This site asks a binder to cover nonpolar side chains and exposed backbone while accommodating the acidic and basic residues scattered around them. The target is a bacterial C4-type zinc ribbon domain-containing protein, and the binder is a 63-residue minibinder. All structures and binding changes here are computed, with none measured at the bench.

Target sequence: MKIIEQLLKLQELELGPAAKAPATRREITVLRADVPPQVLGHYDRLVARGKKAVALVRRSVCSGCQMQLPSGLYAKLLRDDDICLCENCARYLKVAPAETVVASLVSAETPKRATRRRRPAPVAEAVAA

Starting binder, the first lead: PSRRELYRMLRRFLYDLFYKYGFKRYEMSRRVAFEMFEAFLDQNGIEYSEDEIREVVDEVMSQ

Predicted structure:
């Protein structure tokens, strides 16, 4: 398992609703043993400050601080070759799971007032529009 | 720990990041390196002066 995936899983467990459950705490202990101490310290410091330590990246934007990443860094994240940090907020970066071209294609529609009047409605009635 | 010990610890710390864990040297700013190292020292209960760590980071990363 890659370091970034270990950190994301650890974050989900430690910040999730079952964080204090004995089974969850045992899983946390196992995961923390596998994370390099040089990486884990910074993760813990971010979490201690009330921040998510892993930020998802969508369309080259860090979800932690909302800053656009340099295009070279984003390209490296897409190749999944290296572990990277945001230079603005210092969070660990992961491209959103299945960052879908579909979301991009939807946003490419350009009617200036397209949909908002009709789609603020709750998802419950998506079929009838 | 002495300044000399902190210098060696930081060099070892960065070596592990760059050669064992896949971080890229030119992508890591001095600020991020300082924050990661400071957090590592805190996690291990190692006392330090913030000014001294900043000086050590500046020295190592200027190379």
């Amino acid at each position: 398992m890659k370091i970034i995936e270990q950190l994301l899983k650890l974050q989900e467990l430690e910040l999730g609703p079952a964080a204090k459950a004995p089974a969850t705490r045992r899983e946390i202990t196992v995961l923390r043993a596998d994370v390099p101490p040089q990486v884990l310290g910074h993760y813990d410091r971010l979490v201690a400050r009330g921040k998510k330590a892993v930020a998802l990246v969508r369309r080259s934007v860090c979800s932690g601080c909302q800053m656009q990443l340099p295009s070279g860094l984003y390209a490296k994240l897409l190749r999944d070759d290296d572990i990277c940090l945001c230079e603005n907020c210092a969070r660990y970066l992961k491209v959103a799971p299945a960052e879908t071209v579909v979301a991009s294609l939807v946003s490419a529609e350009t009617p200036k007032r397209a949909t908002r009047r009709r789609r603020p409605a709750p998802v419950a009635e998506a079929v009838a529009a | 720990p002495s300044r000399r010990e902190l210098y060696r610890m930081l060099r070892r710390f960065l070596y592990d990041l760059f050669y064992k864990y896949g971080f890229k040297r030119y992508e890591m700013s001095r600020r991020v390196a300082f924050e990661m190292f400071e957090a590592f020292l805190d996690q291990n209960g190692i006392e330090y002066s913030e000014d001294e760590i900043r000086e050590v980071v500046d020295e190592v990363m200027s190379q």

## Round 1

Y to Q at position 21 and E to N at position 38 make for a far worse predicted binder. In the current lead, Y21 on the first helix rests against target I3 and P36, while E38 on the second forms a salt bridge with target R45. The variant has no reliable pose, so neither loss can be singled out.

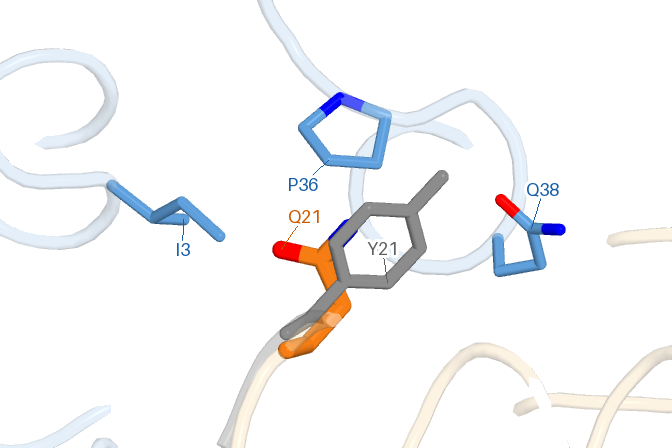
Y to Q at position 21, overlaid on the earlier pose near target I3, P36 and Q38, with the old side chain gray, the new one orange and target residues blue. These views use one predicted model apiece and draw its polar contacts as dashes; the text counts only contacts that most of the models share.

## Round 2

Predicted affinity after F to Q at position 13 and Q to L at position 43 stands far below the current lead's. F13 lies against target Q38, and Q43 against target G41. The variant cannot be placed with confidence; losing the ring at 13 is one possible cause.

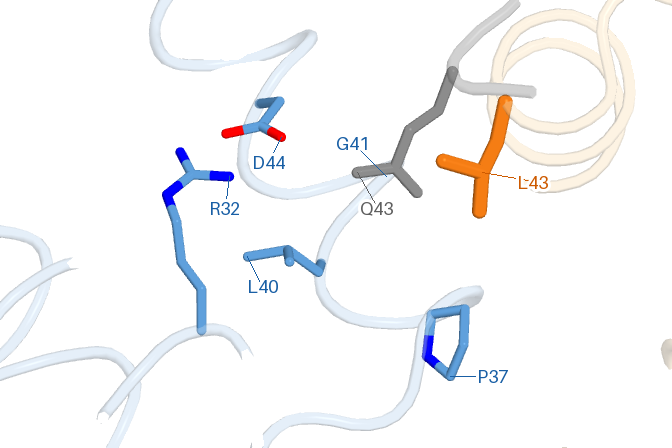
Q to L at position 43, with target P37, L40, G41 and D44.

## Round 3

F to Q at position 23 and R to T at position 31 appear to impair predicted binding severely. Binder F23, in the loop between the helices, fills a hydrophobic patch of target V39, I83, L85 and Y92. Binder R31 hydrogen-bonds to the backbone of target E87 and N88. No dependable pose emerges, perhaps because glutamine is too polar or threonine too short.

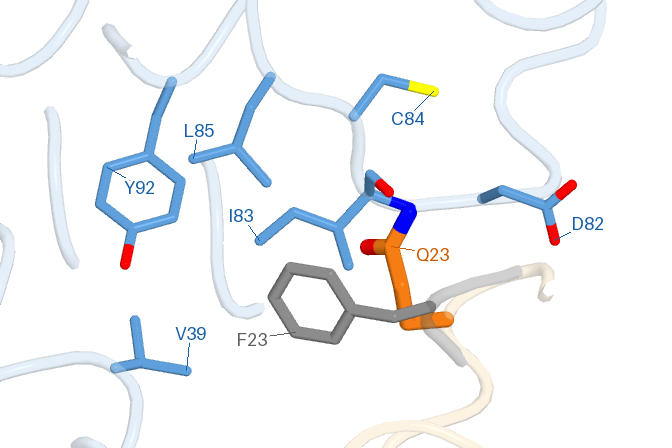
F to Q at position 23, overlaid on the earlier pose near target V39, I83, L85 and Y92.

## Round 4

Introduced together, E to S at position 27 and V to I at position 32 improve predicted affinity. Loop residue 27 trades a salt bridge with target K76 for contact with target C84, and binder Y26 loses its hydrogen bond to that lysine. The larger I32 keeps target L85 and also reaches E87 and A90. Closer packing may outweigh the lost polar bonds. Both substitutions carry forward.

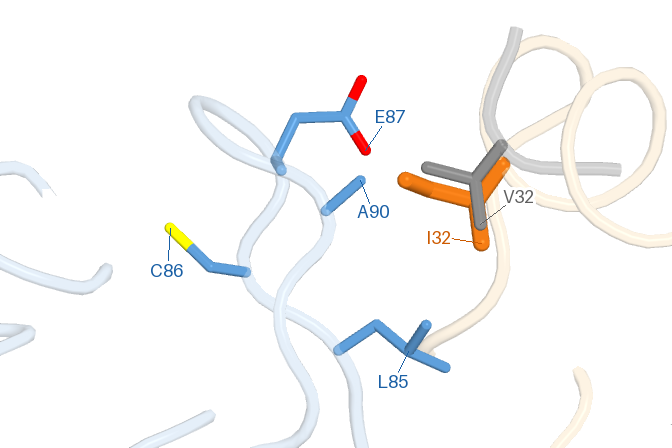
V to I at position 32, with target L85, E87 and A90.

## Round 5

K to R at position 24 and S to Y at position 29 point to a large loss of predicted affinity. R24 stays beside target D82 and forms a salt bridge. Y29 touches target E87 but lacks the serine's hydrogen bond to it. Binder I32 and M36 lose target E87 and Y92 respectively, suggesting that a bulkier loop seats less well.

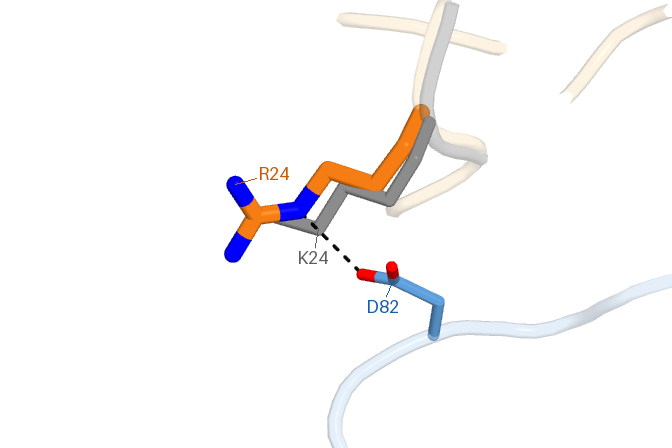
K to R at position 24, with target D82.

## Round 6

Once A to L at position 33 and D to E at position 42 are introduced, the modelled interaction weakens. Residue 33 has no consistent target contact either way, and both acids at 42 pair with target R45. The effect may be indirect: binder R31, I32 and M36 lose target N88, E87 and Y92 respectively.

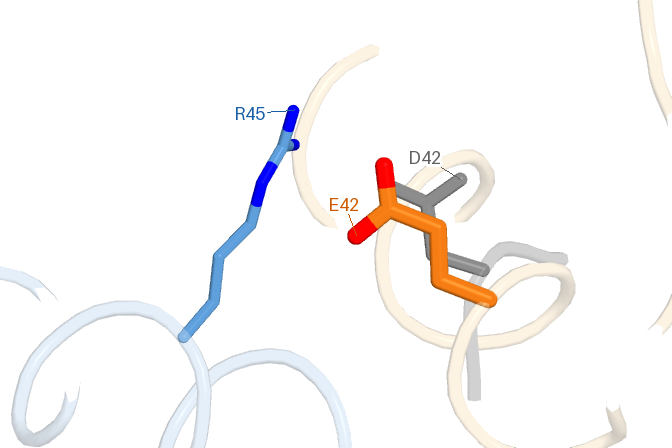
D to E at position 42, with target R45.

## Round 7

F to Q at position 13 and F to I at position 23 make for a much poorer predicted binder. Q13 still meets target Q38, while I23 keeps target I83 and L85 but misses V39 and Y92. The binder loop gains backbone-directed hydrogen bonds, yet M36 leaves target L85 and Y92. Thinner hydrophobic packing may be responsible, though either substitution could drive the loss.

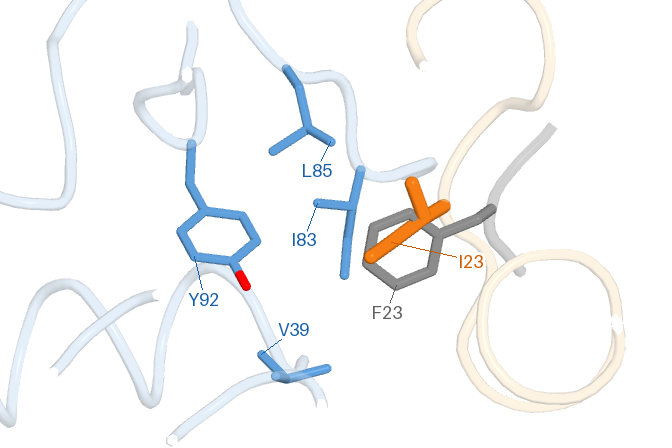
F to I at position 23, with target V39, I83, L85 and Y92.

## Round 8

Computed affinity after A to Y at position 39 and F to H at position 40 falls well below the current lead's. Binder A39 sits against target G41, H42 and R45; tyrosine loses H42. Histidine at 40 does not sustain the phenylalanine's contacts with target P37 and Q38. Crowding at 39 and polarity at 40 could both unseat the second helix.

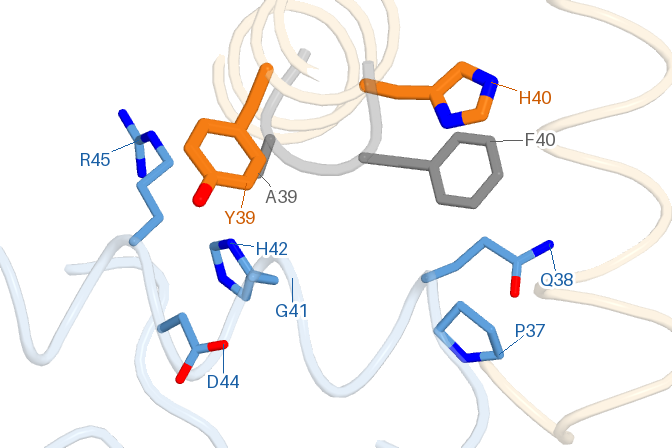
A to Y at position 39 and F to H at position 40, with target P37, Q38, G41, H42 and R45.

## Round 9

F to M at position 13 and F to H at position 23 appear to harm predicted binding greatly. No trustworthy pose results. Histidine keeps a ring at 23 but is probably too polar for the patch around target I83 and L85, although the flexible methionine, replacing a ring against target Q38, may also contribute.

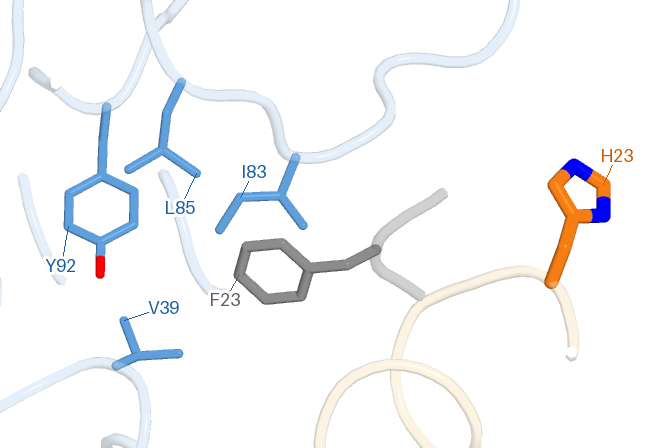
F to H at position 23, overlaid on the earlier pose near target V39, I83, L85 and Y92.

## Round 10

With D to W at position 16 and S to E at position 29, predicted affinity is badly compromised. In the current lead, D16 hydrogen-bonds to target Q38, and S29 to target E87. The variant's placement is uncertain, but tryptophan cannot accept a hydrogen bond as aspartate does, and E29 could repel the target's acid.

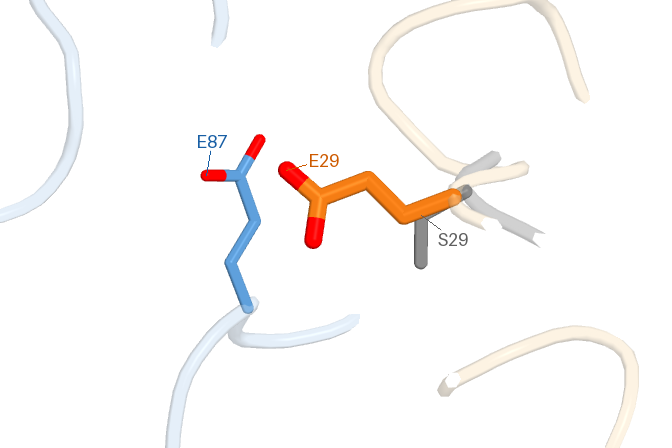
S to E at position 29, with target E87.

## Round 11

M to N at position 36 and F to T at position 40 signal a steep drop in predicted affinity. Binder M36 spans target H42, L85 and Y92, whereas asparagine hydrogen-bonds to target R45 instead. T40 lets go of target P37 and Q38, and the whole binder shifts. Small polar side chains seem poor replacements for this nonpolar pair.

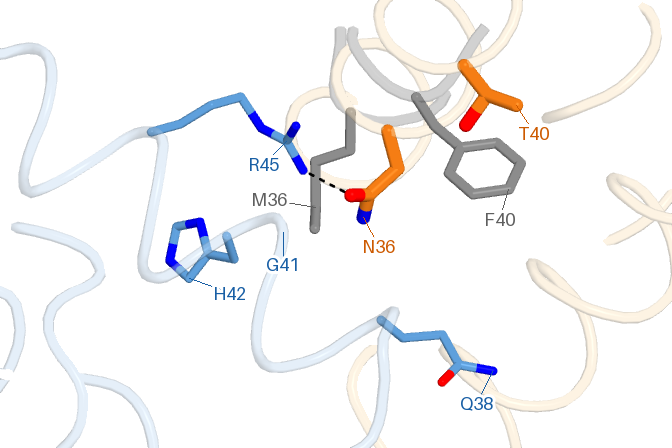
M to N at position 36 and F to T at position 40, with the old binder overlaid on the new pose near target Q38, H42 and R45.

## Round 12

Once K to R at position 24 and F to I at position 40 are introduced, the modelled interaction weakens sharply. R24 again pairs with target D82, but I40 only grazes target P37 and Q38. Binder F23 and M36 both lose target Y92. Hydrophobicity alone may not suffice at 40, though the arginine is not ruled out as the cause.

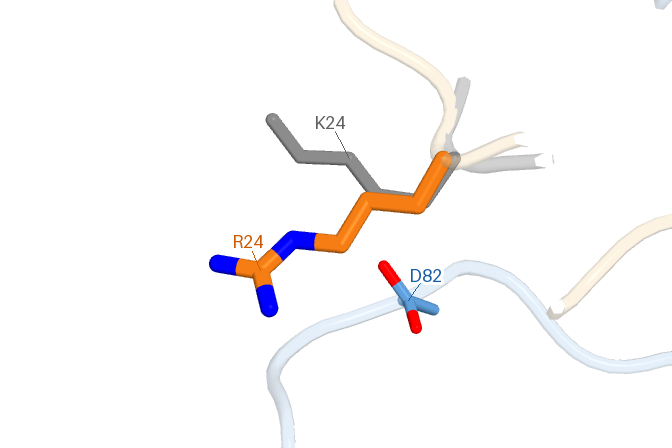
K to R at position 24, with the old binder overlaid on the new pose near target D82.

## Round 13

Q to Y at position 43 and N to M at position 44 make for a better predicted binder. Residue 43 gives up a hydrogen bond to target D44 and spreads from target G41 onto P37 and L40. Glycine leaves a flat surface that plausibly suits a ring. M44 merely brushes target P37, where asparagine had no lasting contact. Both substitutions join the current lead.

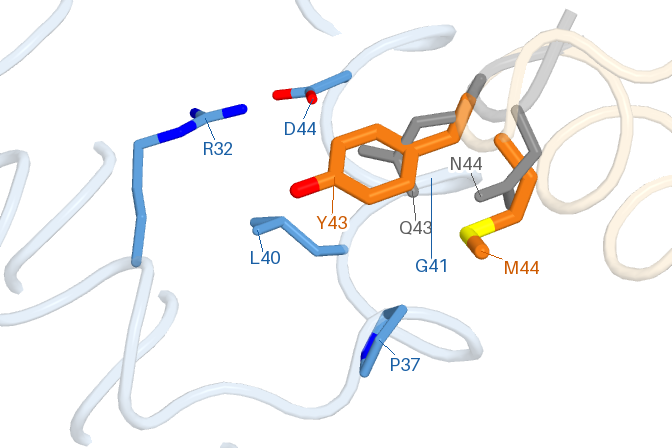
Q to Y at position 43 and N to M at position 44, with target P37, L40, G41 and D44.

## Round 14

Predicted affinity after E to T at position 35 and E to R at position 38 stands about level with the current lead's. Residue 35 makes only glancing contact either way. R38 loses the salt bridge to target R45 and puts positive charge near target R49, so that bridge seems dispensable. Neither substitution is kept.

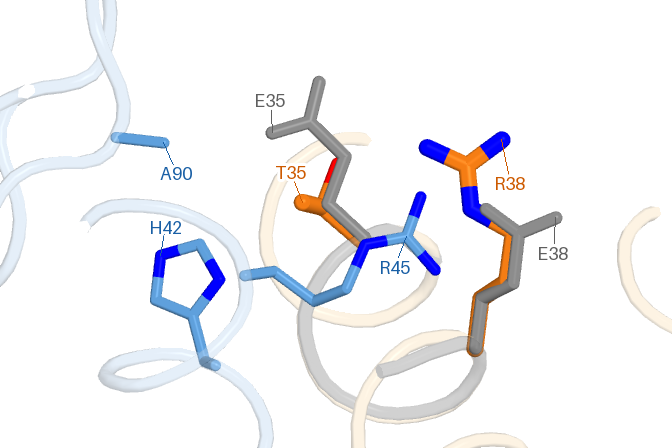
E to T at position 35 and E to R at position 38, with target H42, R45 and A90.

## Round 15

I to V at position 32 and E to L at position 35 appear to have little effect on predicted binding. V32 holds target L85 and E87 but loses A90, and L35 skims the target as the glutamate did. This hints that S27 mattered more than I32 in round 4. The current lead stays.

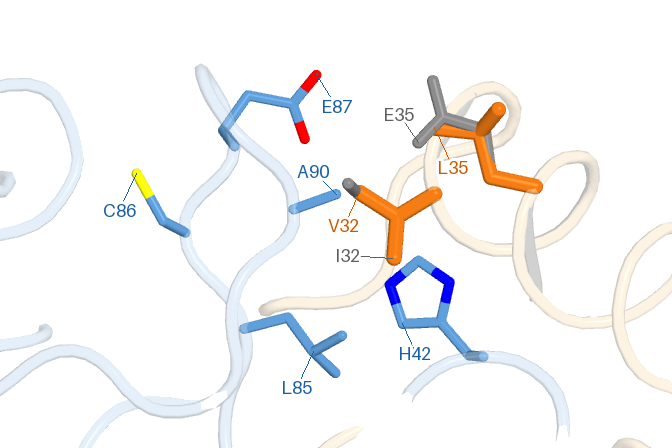
I to V at position 32 and E to L at position 35, with target H42, L85, E87 and A90.

## Round 16

Introduced together, K to S at position 24 and E to S at position 38 raise predicted affinity. S24 drops the salt bridge with target D82, touches both it and target K76, and forms a backbone hydrogen bond with target I83. S38 replaces its salt bridge to target R45 with hydrogen bonds. Binder Y26 and S27 gain target L73, suggesting that shorter side chains allow closer seating. Both serines carry forward.

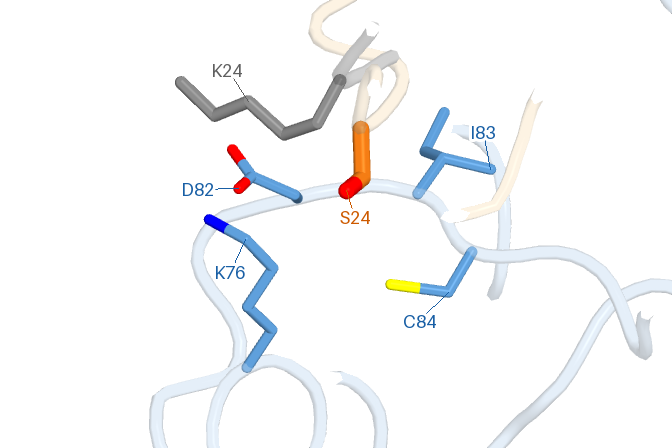
K to S at position 24, with target K76, D82, I83 and C84.

## Round 17

S to T at position 24 and Y to F at position 43 suggest little change in predicted affinity. T24 preserves the backbone bond to target I83 and adds contact with C84. F43 covers the same target surface as tyrosine, so the hydroxyl seems unnecessary. Neither is adopted.

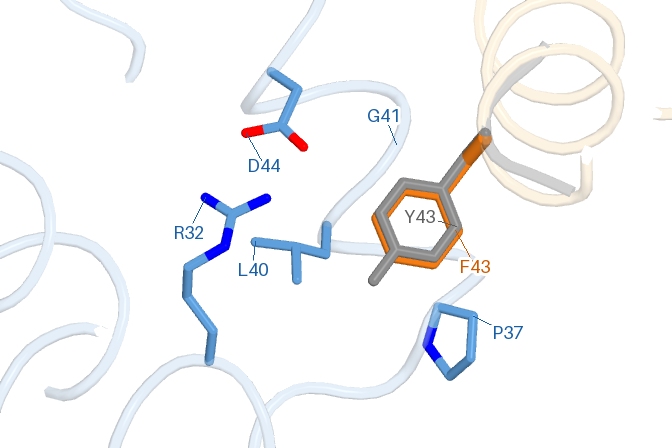
Y to F at position 43, with target P37, L40 and G41.

## Round 18

Once E to D at position 35 and A to V at position 39 are introduced, the modelled interaction weakens greatly. In the current lead, E35 now forms salt bridges with target R45 and R49, which the shorter aspartate loses. V39 loses target H42, and binder S38 and D42 lose their bonds to target R45. Since position 35 tolerated earlier changes, crowding at 39 is the likelier cause.

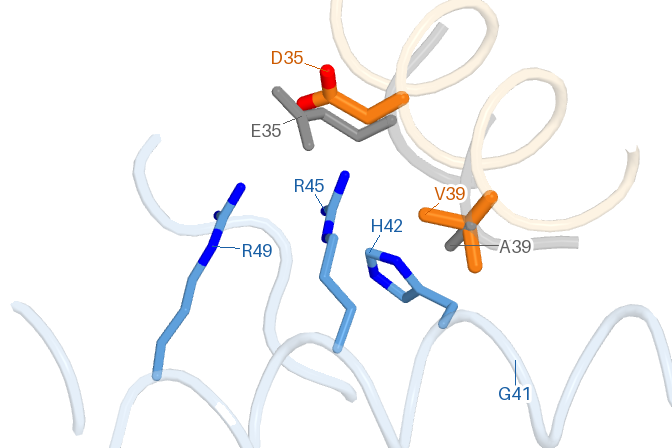
E to D at position 35 and A to V at position 39, with target G41, H42, R45 and R49.

## Round 19

F to L at position 23 and S to T at position 27 make for an essentially unchanged predicted binder. L23 keeps target I83 and L85 while losing V39 and Y92, and T27 preserves the hydrogen bond to target L85's backbone. Isoleucine at 23 had the same partners in round 7, so those contacts alone do not explain the different outcomes. Neither substitution is kept.

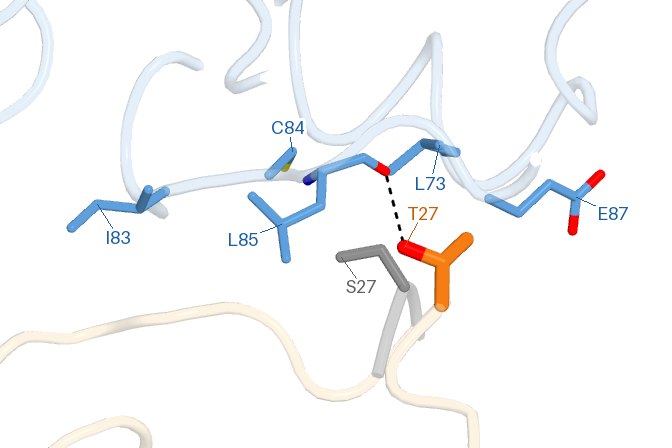
S to T at position 27, with target L73, L85 and E87.

## The best design

The round 16 design is the best overall, with a confidently modelled interface and predicted binding far better than the start's. It carries S24, S27, I32, S38, Y43 and M44.

Final sequence: PSRRELYRMLRRFLYDLFYKYGFSRYSMSRRIAFEMFSAFLDYMGIEYSEDEIREVVDEVMSQ

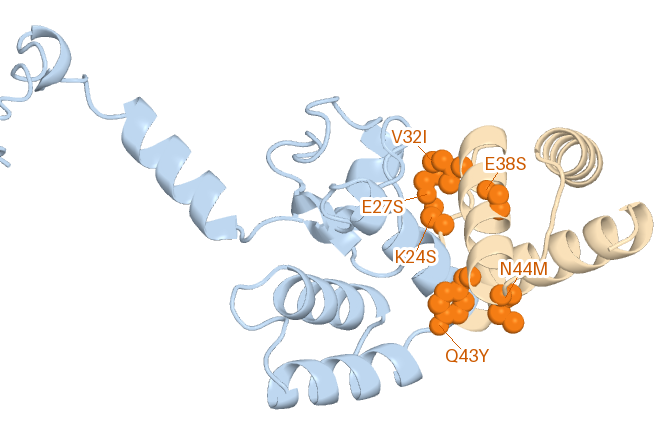
The final complex, with the target pale blue, the binder pale orange and side chains that differ from the start as orange spheres.

## What this target wants

Every substitution was tested in a pair, so individual preferences are inferences. The predictions favor a hydrophobic core: phenylalanine or leucine at binder position 23 against target I83 and L85, methionine at 36 against target H42 and L85, and isoleucine or valine at 32. Aromatic rings at binder positions 40 and 43 suit the target helix around P37 and G41, with a small alanine at 39.

They also favor serine or threonine at binder positions 24 and 27, where the loop hydrogen-bonds to the target backbone, and serine at 38 beside target R45. Binder F13, D16, Y21, S29 and R31 are worth retaining, since every variant changing them fared much worse.

The models argue against polar residues at 23, 36 or 40, against larger side chains at 29 or 39, and against preserving salt bridges at the expense of close fit.